Researcher: The target is an HTH lysR-type domain-containing protein from Gammaproteobacteria: MRNSLPSLNALKTFESVARHLSMTLAGQELHVTPGAISLHIRELERQLGLSLFQRNGRKLALTASGQGYYLLHCFGFQPDT

The starting antibody Fv is: VH: QVQLVQSGAEVKKPGSSVKVSCKASGGTFSGSLVSWVRQAPGQGLEWMGWILPIPPHENYAQKFQGRVIITADESSNTAYMELNSLKSEDTAVYYCAKWSVIPPTPDRPGIIPLFEIWGQGTMVTVSS VL: DIVLTQTPLSLPVSLGDQASISCRSSQSLLDSNGNTNLHWYLQKPGQSPKLLIYKVSNRASGVPDRFSGSGSGTDFTLKISRVEAEDLGVYFCSQVSSSGPPTFGAGTKLELK

In silico complex, binder last:
Amino acid sequence: MRNSLPSLNALKTFESVARHLSMTLAGQELHVTPGAISLHIRELERQLGLSLFQRNGRKLALTASGQGYYLLHCFGFQPDT
Amino acid sequence: QVQLVQSGAEVKKPGSSVKVSCKASGGTFSGSLVSWVRQAPGQGLEWMGWILPIPPHENYAQKFQGRVIITADESSNTAYMELNSLKSEDTAVYYCAKWSVIPPTPDRPGIIPLFEIWGQGTMVTVSS
Amino acid sequence: DIVLTQTPLSLPVSLGDQASISCRSSQSLLDSNGNTNLHWYLQKPGQSPKLLIYKVSNRASGVPDRFSGSGSGTDFTLKISRVEAEDLGVYFCSQVSSSGPPTFGAGTKLELK
Repeated sequence: MRNSLPSLNALKTFESVARHLSMTLAGQELHVTPGAISLHIRELERQLGLSLFQRNGRKLALTASGQGYYLLHCFGFQPDT
Repeated sequence: QVQLVQSGAEVKKPGSSVKVSCKASGGTFSGSLVSWVRQAPGQGLEWMGWILPIPPHENYAQKFQGRVIITADESSNTAYMELNSLKSEDTAVYYCAKWSVIPPTPDRPGIIPLFEIWGQGTMVTVSS
Repeated sequence: DIVLTQTPLSLPVSLGDQASISCRSSQSLLDSNGNTNLHWYLQKPGQSPKLLIYKVSNRASGVPDRFSGSGSGTDFTLKISRVEAEDLGVYFCSQVSSSGPPTFGAGTKLELK
């Protein structure tokens, strides 16, 4: 099935959170609140049916799915155009 | 520690197809990005493509686009690479490799991707 | 695609020698986060590649401190201070960047004279 990418804002938000492992730093970078960041991430995870992040104690981390999703869609391992 | 165990060596005729399997042992692929890389005798390594099993999404190197099919079966913890229309220059050892990331730290933003875990390789010989 | 050029392609040594292997990329590997995703792998005879050095200079787990990596931008070097028999094999540099697919150098075969 051909899949459309998530909205640009969802990928942008996910990319920033993954790169910092911090909702607060992603919010600072994107000029929105950490609550808005968290909402965007939850919506993306709901759309995918996957958890992309987890907490290890108090630290935010990518799940295995989150790592793969980041590498494929955000890091720049782009298919040929 | 996860180990990647590949199917055995194969001898194929030109024009045929091969399907190599790669099974995760001592862990799971679930969610992990898996690549296929080949090495012709006496040559370097060549990336063929990769698959994210969940959600399903694959990406192929341009050289192999249209000839390679990479799939994964989550229930059996196994990834597959099928190469069609085989030619003698496809004679190589085919590796599966699992990607890992080095996470960011407060002092260093950004994820560092690398191939950390490799299968043992599968020799595919194409001869007439 | 980013081309990685390794020199030499064959490096004959005696045990105990210092060895030095060069990897030059066709473009800078410095990314916008200040990371340089240049890695080194060792492939021993009959084995799959194994990670040796990641991000230019960081030794992977279990890698002896006789291995060191250095470089920046387009020029990178792997050094072995005292070659041991277990170090023989083919060394590959590899890059992972946002500029295309991952690519590998052609390899340097470290072998006894």

Modeller: All structures and outcomes here are computed, not measured.

Researcher: Numbering each chain sequentially, the first variant changes heavy chain (HC) leucine 52 to isoleucine, isoleucine 111 to threonine and proline 113 to histidine. What happens?

Modeller: It ranks far worse than the start, which remains the incumbent. Originally, HC Leu52 rests against target Gly68 and Leu72, HC Ile111 against target Ala18 and Tyr70, and HC Pro113 against target Leu71 and Phe75. Added polarity may suit these largely hydrophobic patches poorly, but no reliable structure emerges.

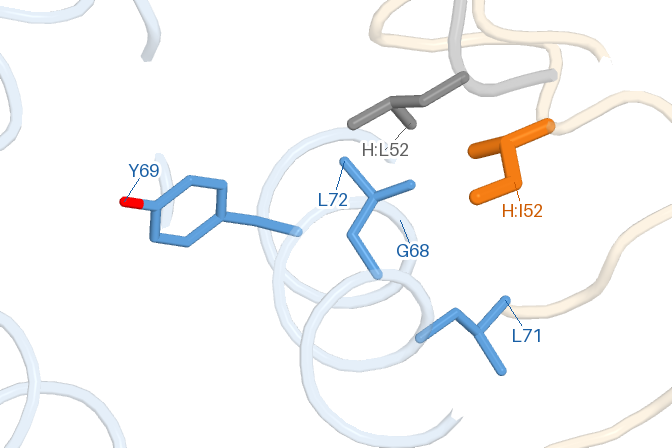
HC leucine 52 to isoleucine, with the old side chain gray, the new orange, and target Gly68, Leu71 and Leu72 blue. Each close-up shows one of several predicted models, with close polar atoms joined by dashes; the text follows the consensus of the predictions, so the two can differ.

Researcher: What about HC isoleucine 54 to arginine, asparagine 59 to serine and isoleucine 111 to leucine?

Modeller: They are predicted to be tolerated, without displacing the incumbent. HC Arg54 still meets target Leu50 and adds a hydrogen bond to the Gly49 backbone, while HC Ser59 loses one to the target Phe77 backbone. HC Leu111 trades target Ala18 for Leu62. Gains and losses may cancel.

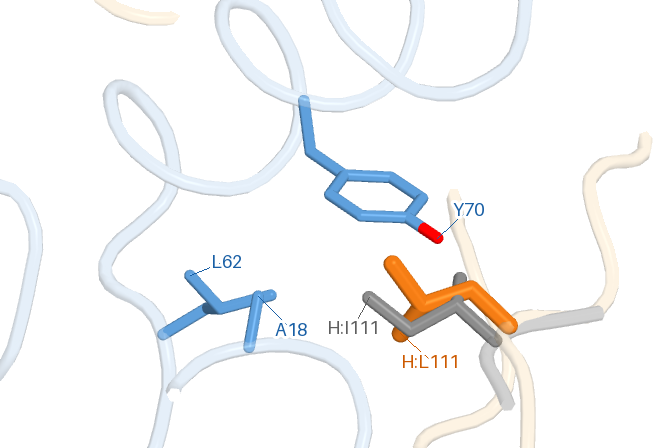
HC isoleucine 111 to leucine beside target Ala18, Leu62 and Tyr70.

Researcher: And HC isoleucine 54 to aspartate, proline 55 to arginine and proline 113 to leucine?

Modeller: Predicted affinity falls sharply, and the binding geometry is uncertain. Aspartate lacks the long carbon stretch that isoleucine or arginine offers target Leu50, and removing two prolines may loosen the loops.

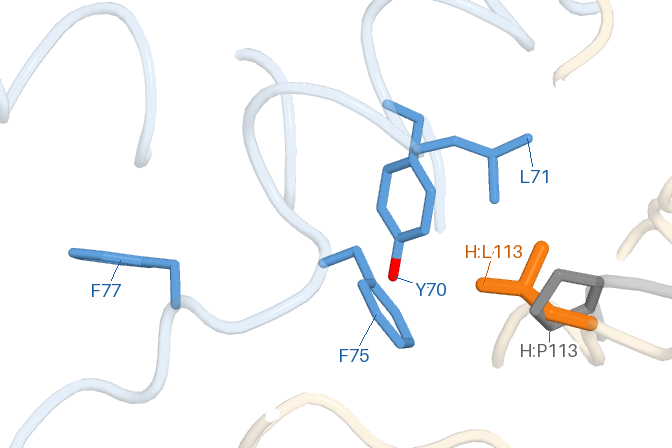
HC proline 113 to leucine near target Leu71 and Phe75.

Researcher: On the light chain (LC), asparagine 33 to arginine and glycine 100 to arginine?

Modeller: The ranking is about level, so the incumbent stays. LC Arg33 keeps the contact with target Arg19 and gains a salt bridge to target Glu15, possibly offset by repulsion between the arginines. LC Arg100, like the glycine, only grazes target Phe77.

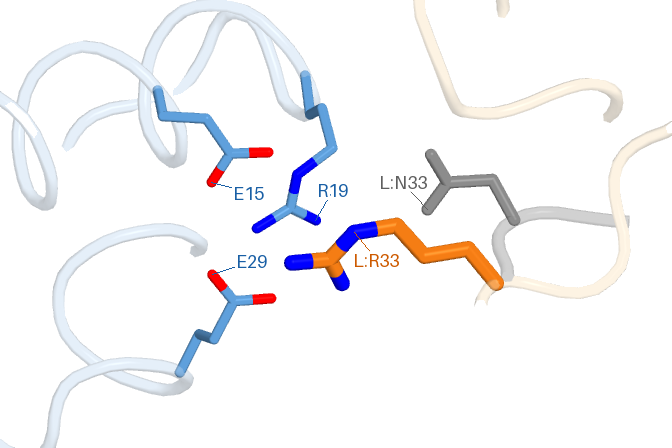
LC asparagine 33 to arginine with target Glu15, Arg19 and Glu29.

Researcher: How about HC proline 109 to serine and glycine 110 to phenylalanine?

Modeller: This pair is expected to reduce affinity. HC Gly110 makes a backbone hydrogen bond with target Arg19, and HC Pro109 brushes the same residue. The swaps may reshape this turn, though the variant cannot be placed reliably.

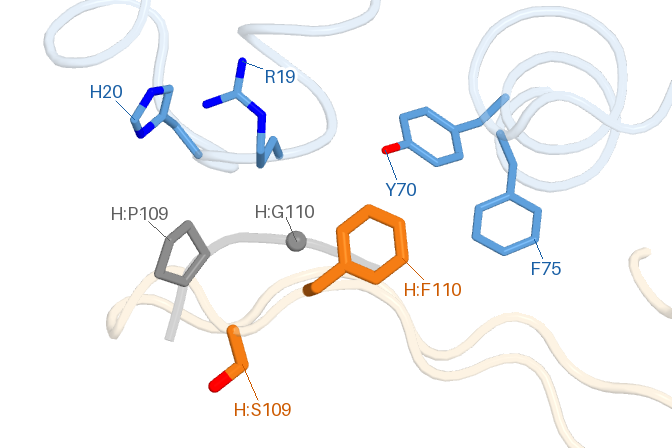
HC proline 109 to serine and glycine 110 to phenylalanine near target Arg19 and His20.

Researcher: Take HC serine 30 to threonine, leucine 52 to tyrosine and isoleucine 111 to arginine, with LC valine 96 to alanine.

Modeller: That is far less likely to bind, by the model, and its contacts are unresolved. Tyrosine may crowd target Gly68, arginine brings charge to a hydrophobic patch, and alanine probably weakens the packing LC Val96 provides against target Phe75 and Phe77.

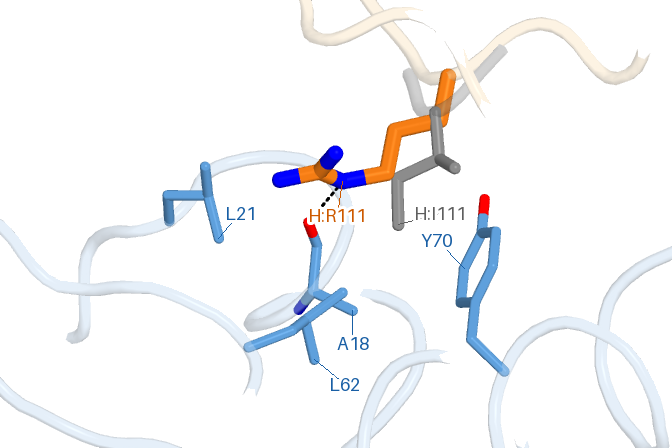
HC isoleucine 111 to arginine among target Ala18, Leu62 and Tyr70.

Researcher: What of HC isoleucine 111 to histidine and proline 113 to phenylalanine, with LC asparagine 37 to glycine and serine 97 to asparagine?

Modeller: Predicted affinity hardly moves, and the swaps are not kept. HC His111 retains target Tyr70 but loses Ala18, while HC Phe113 adds target Tyr70 to Leu71 and Phe75. The binder shifts, perhaps accommodating the rings, and HC Trp50 leaves target Leu72 and Phe77 for Phe75.

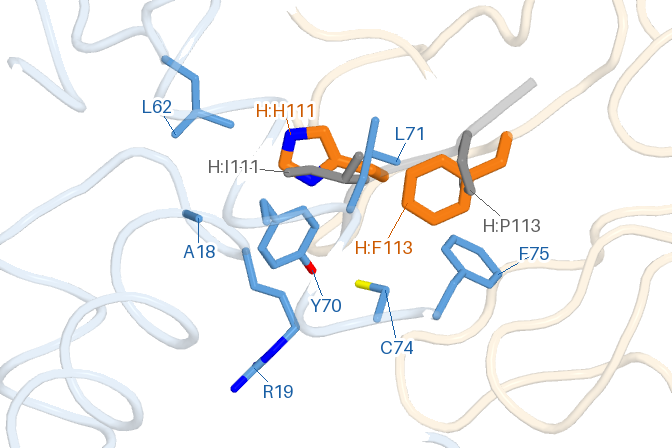
HC isoleucine 111 to histidine and proline 113 to phenylalanine by target Tyr70, Leu71 and Phe75.

Researcher: And HC leucine 52 to valine, isoleucine 54 to arginine and tryptophan 99 to isoleucine, with LC serine 99 to threonine?

Modeller: It ranks worse, with no dependable structure. HC Trp99 spans target Leu71 and Phe77, which isoleucine may fail to do, and valine may fall short of target Leu72. HC Arg54, tolerated earlier, is a weaker suspect.

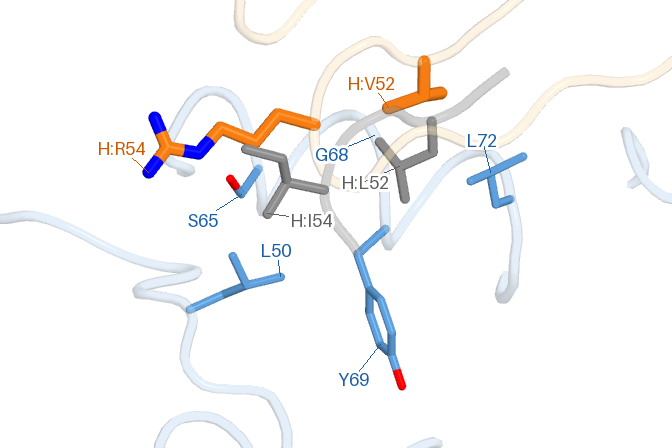
HC leucine 52 to valine and isoleucine 54 to arginine near target Leu50, Gly68 and Leu72.

Researcher: Consider HC leucine 52 to valine, isoleucine 54 to histidine and histidine 57 to alanine, plus LC valine 96 to isoleucine.

Modeller: The set is predicted to be very damaging. HC Leu52 and His57 both lean on target Leu72, so shortening both could uncover it. The new contacts are too uncertain to confirm that.

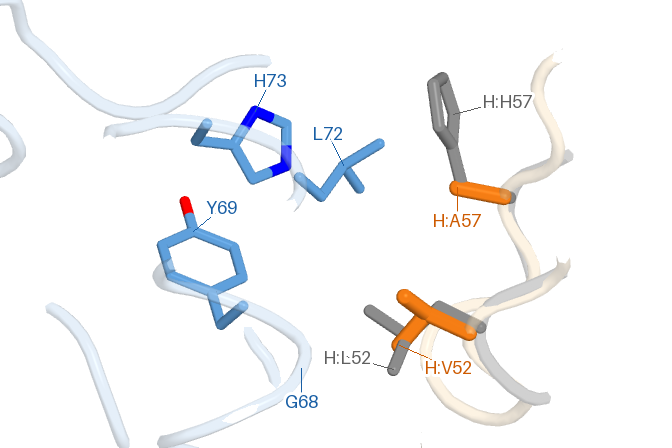
HC leucine 52 to valine and histidine 57 to alanine around target Gly68 and Leu72.

Researcher: What if HC leucine 52 to valine and histidine 57 to alanine come only with LC valine 96 to leucine?

Modeller: Predicted affinity falls, though less steeply, and placement is again unclear. Lost cover over target Leu72 fits both results, but neither isolates it.

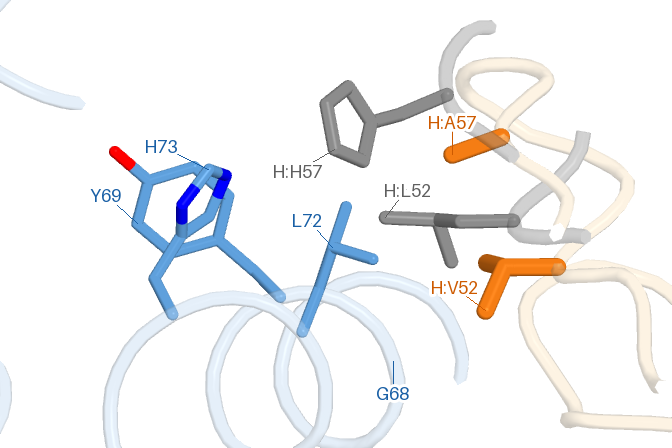
HC leucine 52 to valine and histidine 57 to alanine beside target Tyr69, Leu72 and His73.

Researcher: HC tryptophan 50 to glycine, with LC glycine 100 to glutamine?

Modeller: Binding is less likely, by the model, and no arrangement is convincing. Removing the ring that lies against target Leu72 and Phe77 is the likelier cause, since LC Gly100 makes little contact.

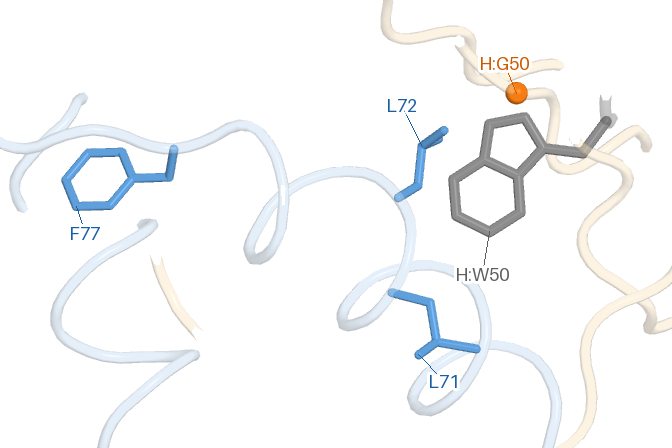
HC tryptophan 50 to glycine with target Leu71, Leu72 and Phe77.

Researcher: What about HC histidine 57 to aspartate, isoleucine 111 to leucine and phenylalanine 115 to methionine?

Modeller: Predicted affinity rises sharply, making this the incumbent. HC Leu111 adds target Arg19 to Ala18 and Tyr70, HC Asp57 still meets target Leu72, and HC position 115 has no lasting contact either way. Elsewhere, HC Trp47 and Trp50 reach target Pro79, and the HC Val101 backbone hydrogen-bonds to target Gln67, while HC Gly110 loses its bond to target Arg19. HC Leu111 brought no net gain in its earlier combination, so the swaps may resettle the interface together.

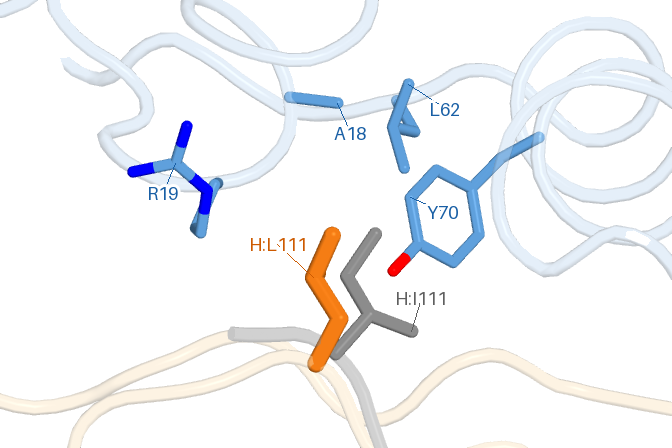
HC isoleucine 111 to leucine among target Ala18, Arg19 and Tyr70.

Researcher: On that background, HC proline 103 to glycine and LC glycine 100 to arginine?

Modeller: The variant ranks worse. HC position 103 skims target Leu21 either way, while LC Arg100 grazes only target Pro79, where glycine also brushed its neighbours. Such faint contacts do not explain the drop.

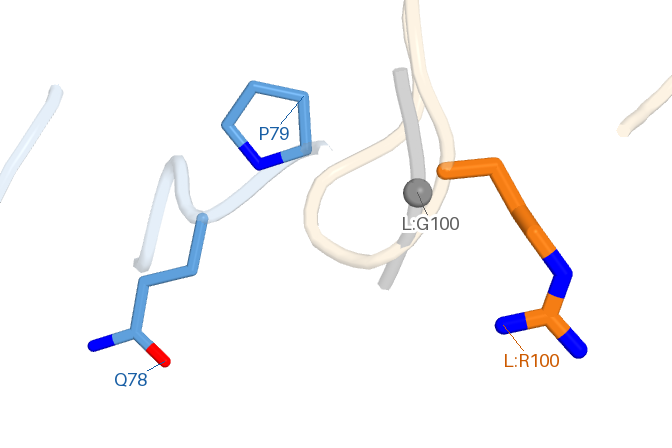
LC glycine 100 to arginine beside target Gln78 and Pro79.

Researcher: And HC leucine 33 to isoleucine, isoleucine 54 to arginine, asparagine 59 to serine and glycine 110 to threonine?

Modeller: Together they are expected to enhance affinity, and all carry forward. HC position 33 moves from target Leu71 and Phe77 to Gly68, and HC position 59 from target Pro79 to Asp80. HC Arg54 keeps target Leu50, and HC Thr110 makes no stable contact. Some packing on the target helix is lost elsewhere, so the contacts leave the gain unexplained.

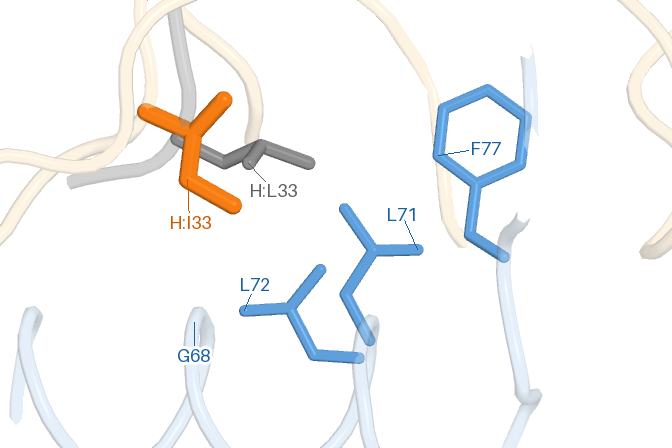
HC leucine 33 to isoleucine near target Gly68, Leu71 and Phe77.

Researcher: How about HC serine 100 to tyrosine and LC serine 99 to threonine?

Modeller: The pair is predicted to be advantageous and joins the incumbent. HC Tyr100 lies against target Gln67, which serine scarcely reached, while LC Thr99 gives up a hydrogen bond to target Thr81. HC Leu52 and Val101 regain target Gly68 and Leu71, respectively. Better helix coverage may outweigh the losses, though neither swap is isolated.

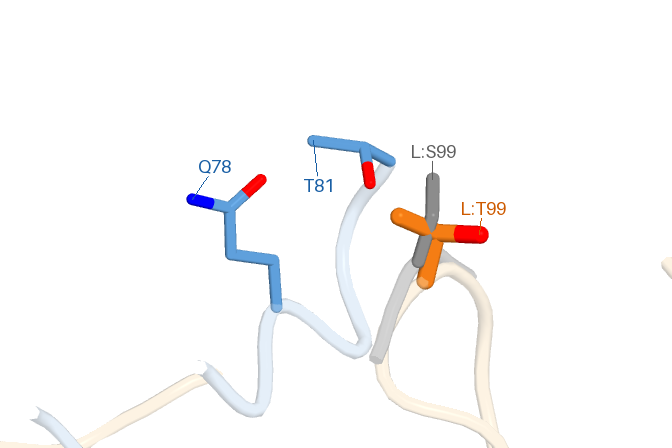
LC serine 99 to threonine with target Gln78 and Thr81.

Researcher: Then HC serine 59 to leucine, tyrosine 100 to tryptophan and proline 109 to leucine, with LC proline 101 to phenylalanine?

Modeller: It ranks far worse, without a trustworthy structure. In the incumbent, HC Ser59 and LC Pro101 sit by target Pro79, and HC Tyr100 by target Gln67. Every swap adds bulk, so crowding is plausible, as is altered loop shape.

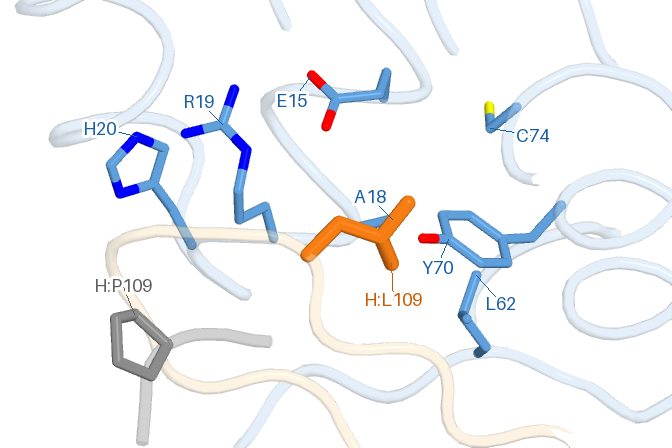
HC proline 109 to leucine, overlaid on the earlier design's pose, near target Arg19 and His20.

Researcher: What of HC glycine 31 to methionine, tryptophan 50 to leucine and leucine 111 to tyrosine, with LC proline 101 to isoleucine?

Modeller: Predicted affinity falls steeply. There are new contacts: HC Met31 settles against target Ala64 and Ser65, LC Ile101 against target Pro79, and HC Tyr111 hydrogen-bonds to the target Ala18 backbone. But HC positions 50 and 111 lose target Leu71 and Arg19, respectively, and LC Ser98 loses its backbone bond to target Gln78. Those losses may matter more.

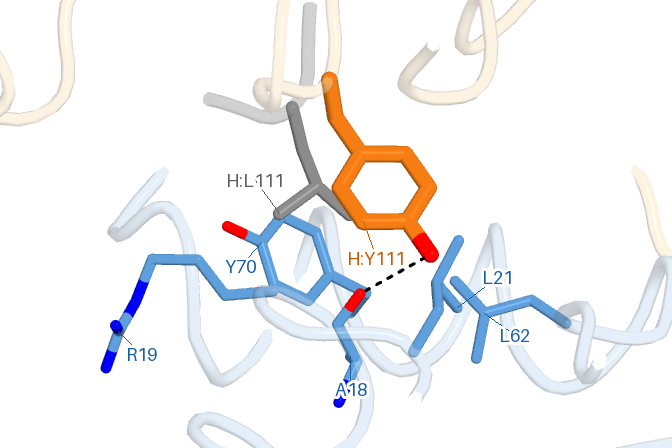
HC leucine 111 to tyrosine among target Ala18, Arg19, Leu62 and Tyr70.

Researcher: Which design is best overall?

Modeller: The incumbent, which ranks far better than the start and has a confidently predicted interface. It carries HC Ile33, Arg54, Asp57, Ser59, Tyr100, Thr110, Leu111 and Met115, plus LC Thr99: VH: QVQLVQSGAEVKKPGSSVKVSCKASGGTFSGSIVSWVRQAPGQGLEWMGWILPRPPDESYAQKFQGRVIITADESSNTAYMELNSLKSEDTAVYYCAKWYVIPPTPDRPTLIPLMEIWGQGTMVTVSS VL: DIVLTQTPLSLPVSLGDQASISCRSSQSLLDSNGNTNLHWYLQKPGQSPKLLIYKVSNRASGVPDRFSGSGSGTDFTLKISRVEAEDLGVYFCSQVSSTGPPTFGAGTKLELK

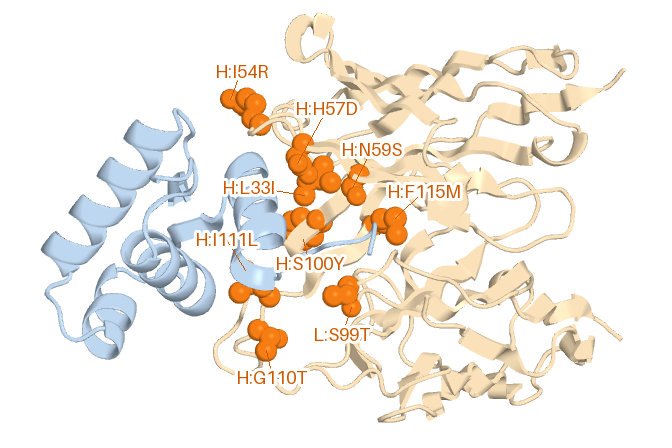
The whole final complex, with the target pale blue, the binder pale orange and side chains that differ from the start as orange spheres.

Researcher: What does this target want from a binder?

Modeller: The predictions favor hydrophobic cover over target Gly68, Leu71, Leu72, Phe75 and Phe77. It comes from broad rings at HC Trp50 and Trp99 and aliphatic side chains at HC Ile33, Leu52, Val101 and Pro113 and LC Val96. Around that core, they favor HC Leu111 against target Ala18, Arg19 and Tyr70, HC Tyr100 against target Gln67, and backbone hydrogen bonds to target Gln67 and Gln78. Charge is accommodated at HC Arg54 and Asp57.

They disfavor shrinking either tryptophan, replacing HC Leu52, or putting threonine, arginine or tyrosine at HC position 111. Each warning is inferred from combined swaps, but together they suggest preserving the central packing before adding contacts at its edge.